User: The target is a death domain-containing protein from the sponge Amphimedon queenslandica: PVAPSVVPIDSVLPAGSVLNESHAPVILKAINKIVNEWETLGIFLGIENEELKLIHSNNFYQINVSRKDMIIHWLKTGTATREKLIKALEDLERNDVAAEVKHLPK

The starting binder is a nanobody: QVQLVESGGGLVQAGGSLRLSCAASGSILAYRVTGWYRQAPGKQRELVAAINRDGRAAYADSVKGRFTLSRDNAKNTVYLQMNSLKPEDTAVYYCNVPDERKYWGQGTQVTVSS

Computed backbone of the complex, before any changes:
Amino acid sequence: PVAPSVVPIDSVLPAGSVLNESHAPVILKAINKIVNEWETLGIFLGIENEELKLIHSNNFYQINVSRKDMIIHWLKTGTATREKLIKALEDLERNDVAAEVKHLPK
Amino acid sequence: QVQLVESGGGLVQAGGSLRLSCAASGSILAYRVTGWYRQAPGKQRELVAAINRDGRAAYADSVKGRFTLSRDNAKNTVYLQMNSLKPEDTAVYYCNVPDERKYWGQGTQVTVSS
């Protein structure tokens, strides 16, 4: 290259730190193949079952809205991390989706 | 096409135990995440527990410590051991594979009397 760029490499989903709601769009894009198993993902993420039930009923069983609300709820807990998301996806036996997350710039 | 058959329900006194079975008639239940769900009359179906093929399980808060999932690969069967049963555990219990279609079997009735 003629000149080096000083623009920092932007993190998309940081490692080693707590995530927040601003990360919801990138997470939702990465997990868009999680359709019928969104509630099971929630259990592996450690989300309270009463909250999962509320999300399910409030959205008239629309999977895309339920998945979004679950992820936003998880991010608001103050405990969400890249590593926990990856582990939950591996526990769900969705290593294809876990790989999508693993490839996101830290 | 996988067909799932729940069995093992019954009537039991509070504090008692039951063991539910989820057996697949075709391929690979033992190699897939399996969830147990329950539905009481007038209430929505809720997920109570899930187990992956490596035996890692997660449970709803309301059943942690009382319910245990296990699997028997030789029989292609997932078991839900329910101990310390309470009247609020009364429901029809279903198993399903979360990443497939939404077909639900007939379930197995669990009734816990006080």

Where do they meet?

Expert: The site is mostly helical. Target I43 and F44 form a hydrophobic patch, covered by binder L47, A50 and A58. The binder's CDR2 also reaches target D91 and E93, its CDR1 meets L92 and E93, and its CDR3 lies against E37 and T40. Framework E46 forms a salt bridge with target K53.

All structures and changes in binding here are computed predictions, unconfirmed by measurement. Numbering is sequential along each chain, with no antibody scheme.

User: Binder A50 in CDR2 rests against target F44. Does A50L weaken or strengthen the grip?

Expert: It weakens the predicted grip greatly, and no reliable bound arrangement emerges. Alanine's methyl group probably occupies a space too shallow for leucine. The starting design remains the incumbent, the best so far.

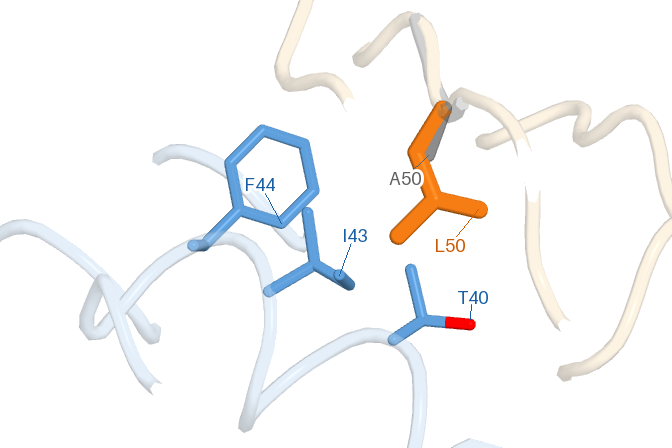
A50L overlaid on the incumbent's pose near target T40, I43 and F44, with the old side chain gray, the new one orange and target residues blue. Only one of the repeated predictions is pictured each time, with dashes for its possible hydrogen bonds; the text counts only contacts that most of the models share.

User: Binder R53, also in CDR2, lies against target E93 and hydrogen bonds to it through its own backbone. If we make R53Y along with A50M over target F44, do we lose affinity?

Expert: Yes, predicted affinity falls sharply, and the binder cannot be placed with confidence. Methionine may crowd F44 as leucine seems to, but this variant does not separate the two substitutions.

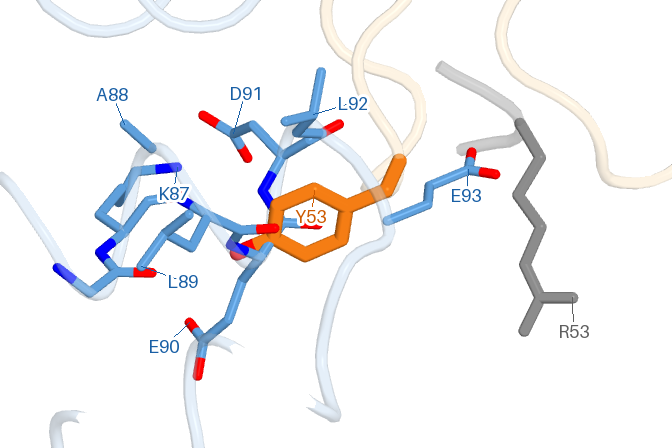
R53Y overlaid on the incumbent's pose, beside the target stretch from I86 to E93.

User: Is R53Y alone, at that E93 contact, likely to harm binding?

Expert: Yes, it is predicted to be harmful, though less so than the pair. The backbone hydrogen bond survives, but the packing against target E93 goes. Tyrosine apparently offers the glutamate nothing to replace arginine's contact.

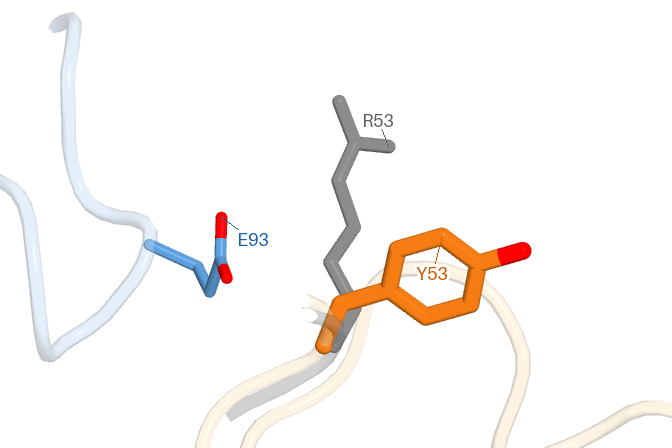
R53Y beside target E93.

User: Binder A58 in CDR2 sits on target I43 and F44. Does A58W loosen or tighten the hold?

Expert: It loosens the modelled hold severely, leaving no trustworthy pose. Although the patch is hydrophobic, the binder probably approaches it too closely to fit an indole ring. The starting design still stands.

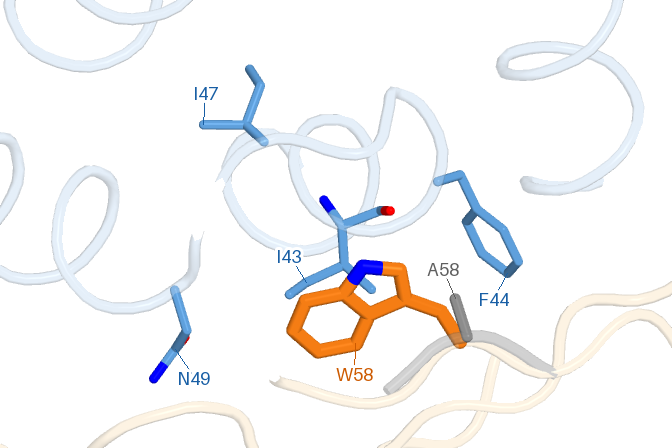
A58W overlaid on the incumbent's pose near target I43, F44, I47 and N49.

User: Binder R53 contacts target E93, while R101 in CDR3 only grazes target N36. If we make R53S and R101P, do we lose affinity?

Expert: No, we are predicted to gain it. S53 keeps the backbone hydrogen bond and adds one from its side chain to E93, while P101 settles against N36. A short hydroxyl suits a carboxylate, and proline may steady the loop, but either substitution could account for the gain. This variant becomes the incumbent.

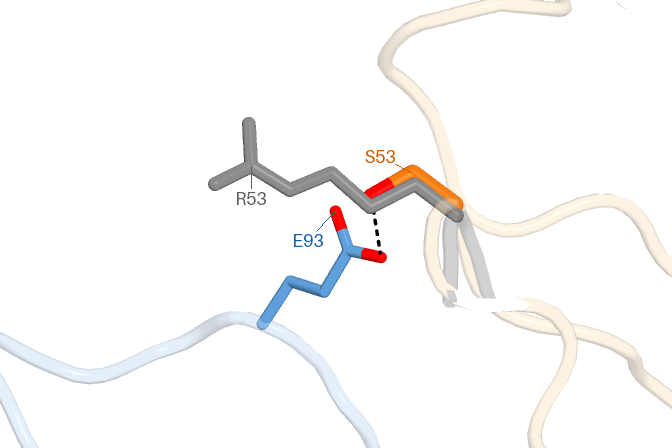
R53S beside target E93.

User: In CDR1, binder R32 has no lasting target contact, and V33 leans on target L92 and E93. Is R32Y with V33T likely to be harmful?

Expert: Yes, very harmful in the prediction, with no dependable complex to inspect. Threonine may put a poorly satisfied hydroxyl beside the target leucine, although the tyrosine could also be responsible.

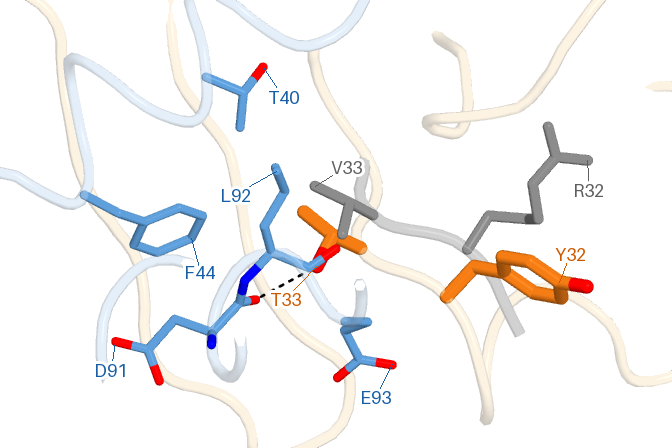
V33T and R32Y with target T40, F44, D91, L92 and E93.

User: Binder E100 in CDR3 makes no consistent contact with the target. Does E100P weaken or strengthen the grip?

Expert: Neither, the computed grip is essentially unchanged. Proline also finds no steady partner, which probably explains why it is tolerated. The incumbent keeps E100.

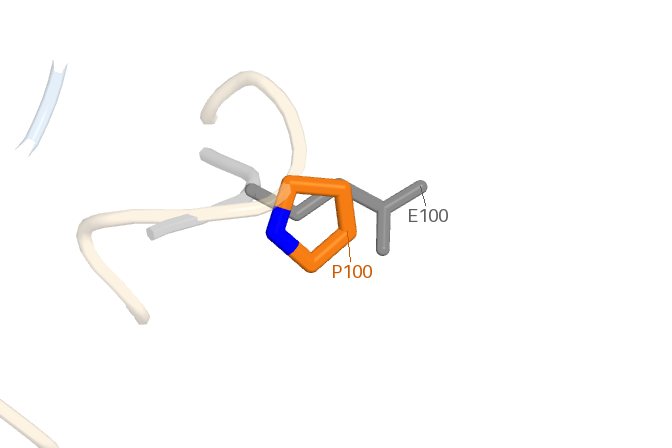
E100P, with no target residue near enough to be drawn.

User: Binder R32 lacks a steady partner, and P101 rests on target N36. If we make R32K and P101F, does affinity drop?

Expert: No, predicted affinity is about the same. K32 brushes target E93, while F101 has no stable contact. Elsewhere, binder V33 gains packing against target F44 and binder D99 hydrogen bonds to N36, but binder P98 loses its contact with T40. These shifts may cancel out. Neither substitution is carried forward.

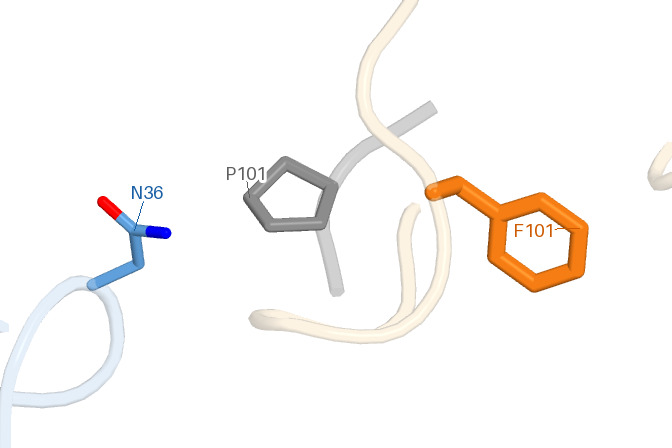
P101F near target N36.

User: Binder N52 in CDR2 fits against target D91 and E93 and hydrogen bonds to the D91 backbone. Is N52K likely to hurt binding?

Expert: Yes, the expected damage is large, and no convincing pose remains. A positive charge looks attractive among acidic residues, but lysine is probably too long to reproduce asparagine's close hydrogen bond.

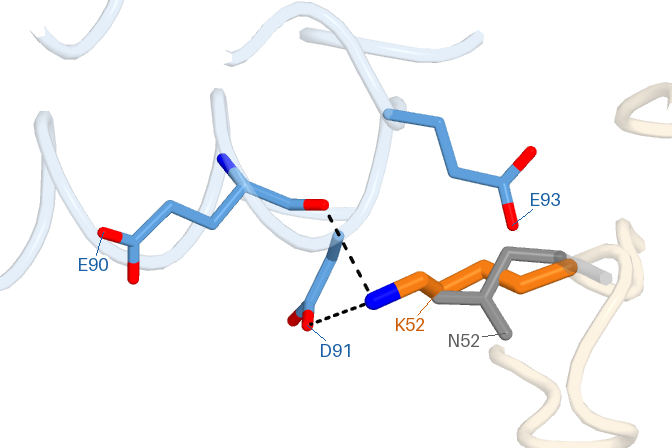
N52K near target E90, D91 and E93.

User: N52R replaces the same partner of target D91, and Y59V replaces a CDR2 tyrosine that just skims target I43. Together, do they weaken or strengthen the hold?

Expert: They weaken the predicted hold greatly, again leaving the binder's placement uncertain. Y59V may contribute, but both variants with a long, basic residue at position 52 fare badly, suggesting that fit matters more there than charge.

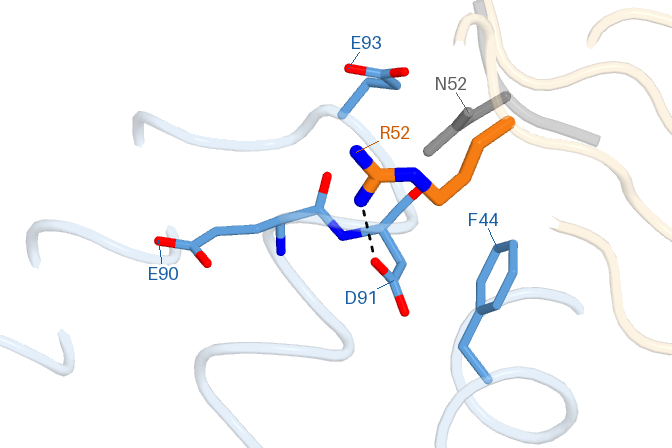
N52R near target F44, E90, D91 and E93.

User: Binder R56 in CDR2 packs against target D91 and forms a salt bridge with it, close to the similarly positive target K87. Binder P98 in CDR3 lies on target E37 and T40. If we make R56K and P98H, do we lose affinity?

Expert: Yes, computed affinity falls steeply. The local contacts do not explain it: K56 preserves arginine's interactions, and H98 preserves proline's while adding a hydrogen bond to T40. However, binder A50 loses contact with target F44, and binder P101 with target N36. One or both substitutions may disturb how the whole binder sits.

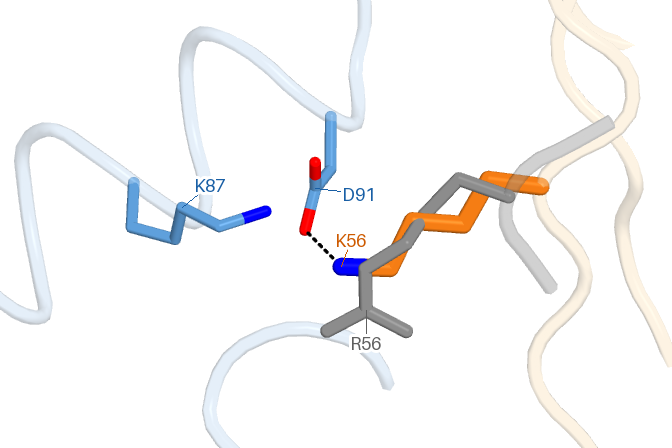
R56K beside target K87 and D91.

User: Binder D99 in CDR3 sits near target E37, another negative charge. Is D99E likely to be harmful?

Expert: No, it is predicted to be neutral. E99 packs against E37 and makes a backbone hydrogen bond to target N36, but the like charges remain close, perhaps offsetting the added contacts. The incumbent keeps D99.

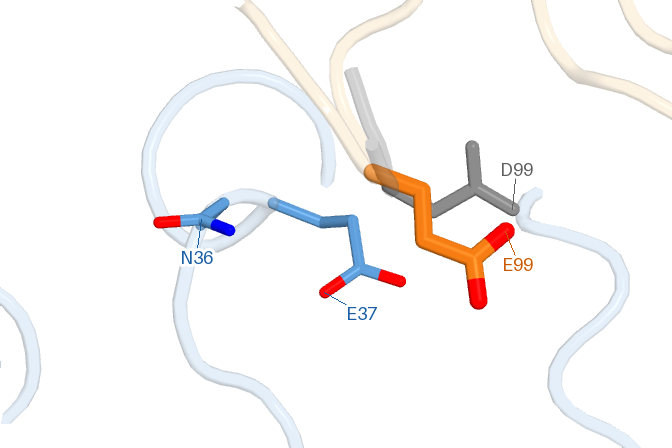
D99E beside target N36 and E37.

User: Binder V33 touches target L92 and E93, and binder A50 touches F44. Do V33I and A50S together weaken or strengthen the grip?

Expert: They weaken it greatly in the model. I33 keeps L92 but trades E93 for F44, and S50 still meets F44. An extra carbon may crowd this region, or a hydroxyl may be costly to bury against the ring. Their separate effects are unknown.

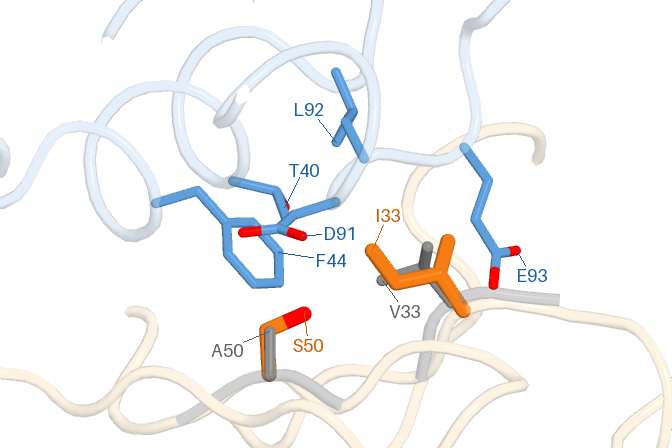
V33I and A50S with target T40, F44, D91, L92 and E93.

User: If we make R56L, replacing the arginine that pairs with target D91 near K87, do we lose affinity?

Expert: Yes, predicted affinity falls. L56 packs against target F44 and D91, but the salt bridge is gone. Binder Q44 gains contacts with target H56 and S57, and binder D61 hydrogen bonds to the backbone of target N49. The charge pair seems to be worth more than these additions and any relief of repulsion from K87.

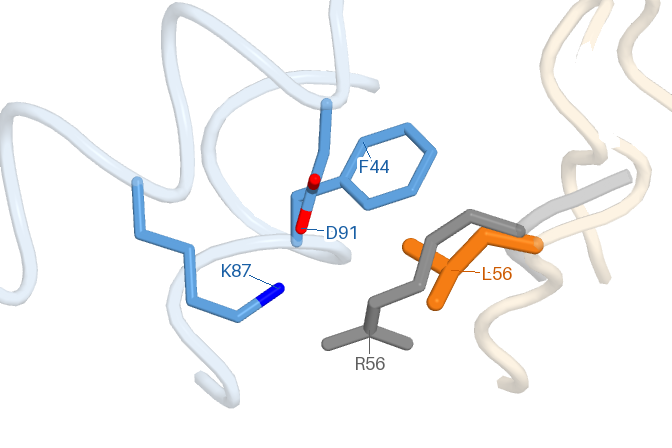
R56L beside target F44, K87 and D91.

User: Binder V33 rests on target L92 and E93, and binder D99 lies near target E37. Is V33Q with D99P likely to harm binding?

Expert: Yes, severe harm is predicted, with no credible bound pose. Glutamine may be too long and polar for valine's place, or proline may distort CDR3. The incumbent still carries only R53S and R101P.

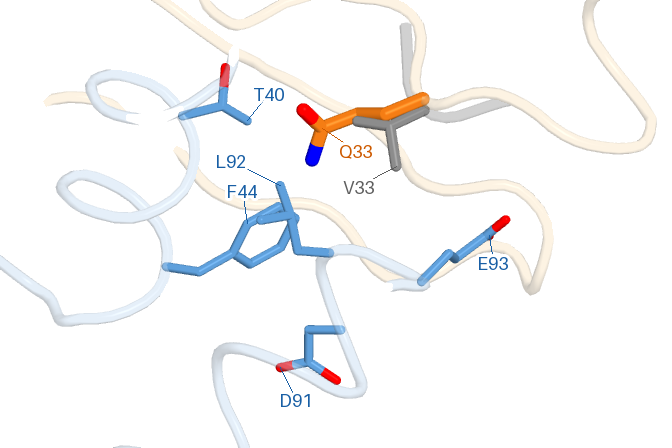
V33Q overlaid on the incumbent's pose near target T40, F44, D91, L92 and E93.

User: Binder Y31 in CDR1 makes only glancing contact with target E93. Does Y31G weaken or strengthen the grip?

Expert: It strengthens the predicted grip, and this variant becomes the incumbent. G31 touches E93 only lightly too, so the contacts do not explain the gain. Removing the ring or freeing the backbone might help CDR1 settle.

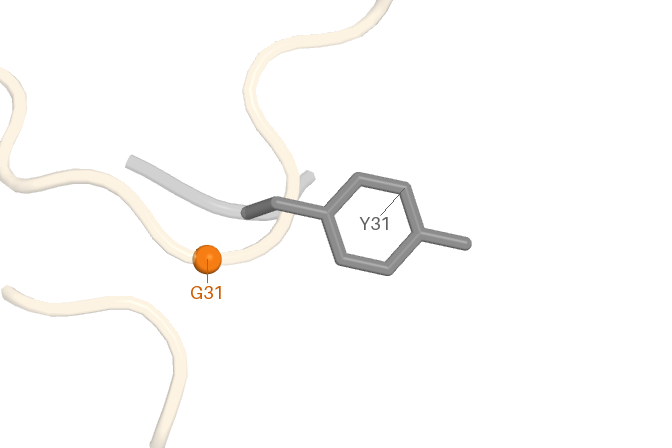
Y31G, with no target residue near enough to be drawn.

User: Which design is best overall?

Expert: The one carrying Y31G, R53S and R101P, which is predicted to bind far better than the start and has a confidently modelled interface: QVQLVESGGGLVQAGGSLRLSCAASGSILAGRVTGWYRQAPGKQRELVAAINSDGRAAYADSVKGRFTLSRDNAKNTVYLQMNSLKPEDTAVYYCNVPDEPKYWGQGTQVTVSS

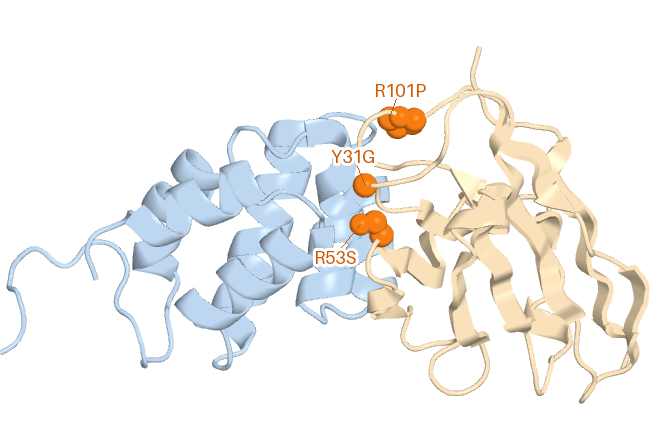
The whole final complex, with the target pale blue, the binder pale orange and the side chains that differ from the start as orange spheres.

User: What does this target want from a binder?

Expert: The predictions favor a close, nonpolar fit over target I43, F44 and L92, supplied by binder A50, A58, V33 and L47. At target D91 and E93, they favor well-placed polar groups: binder N52 bonding to the D91 backbone, a positive residue at 56 pairing with its carboxylate, and S53 bonding to E93.

Binder P98 and P101 cover target N36, E37 and T40, although P101 and S53 show their benefit only as a pair. Framework Q44 and E46 add polar contacts whose value is untested. At the edge, glycine is preferred to tyrosine at binder position 31, while 99 tolerates glutamate and 100 tolerates proline.

The predictions argue against bulk at binder positions 50 and 58, long basic side chains at 52, tyrosine at 53, and trading the salt bridge at 56 for hydrophobic contact. Valine is also the safer choice at 33, since every variant replacing it fares much worse, though always alongside another substitution.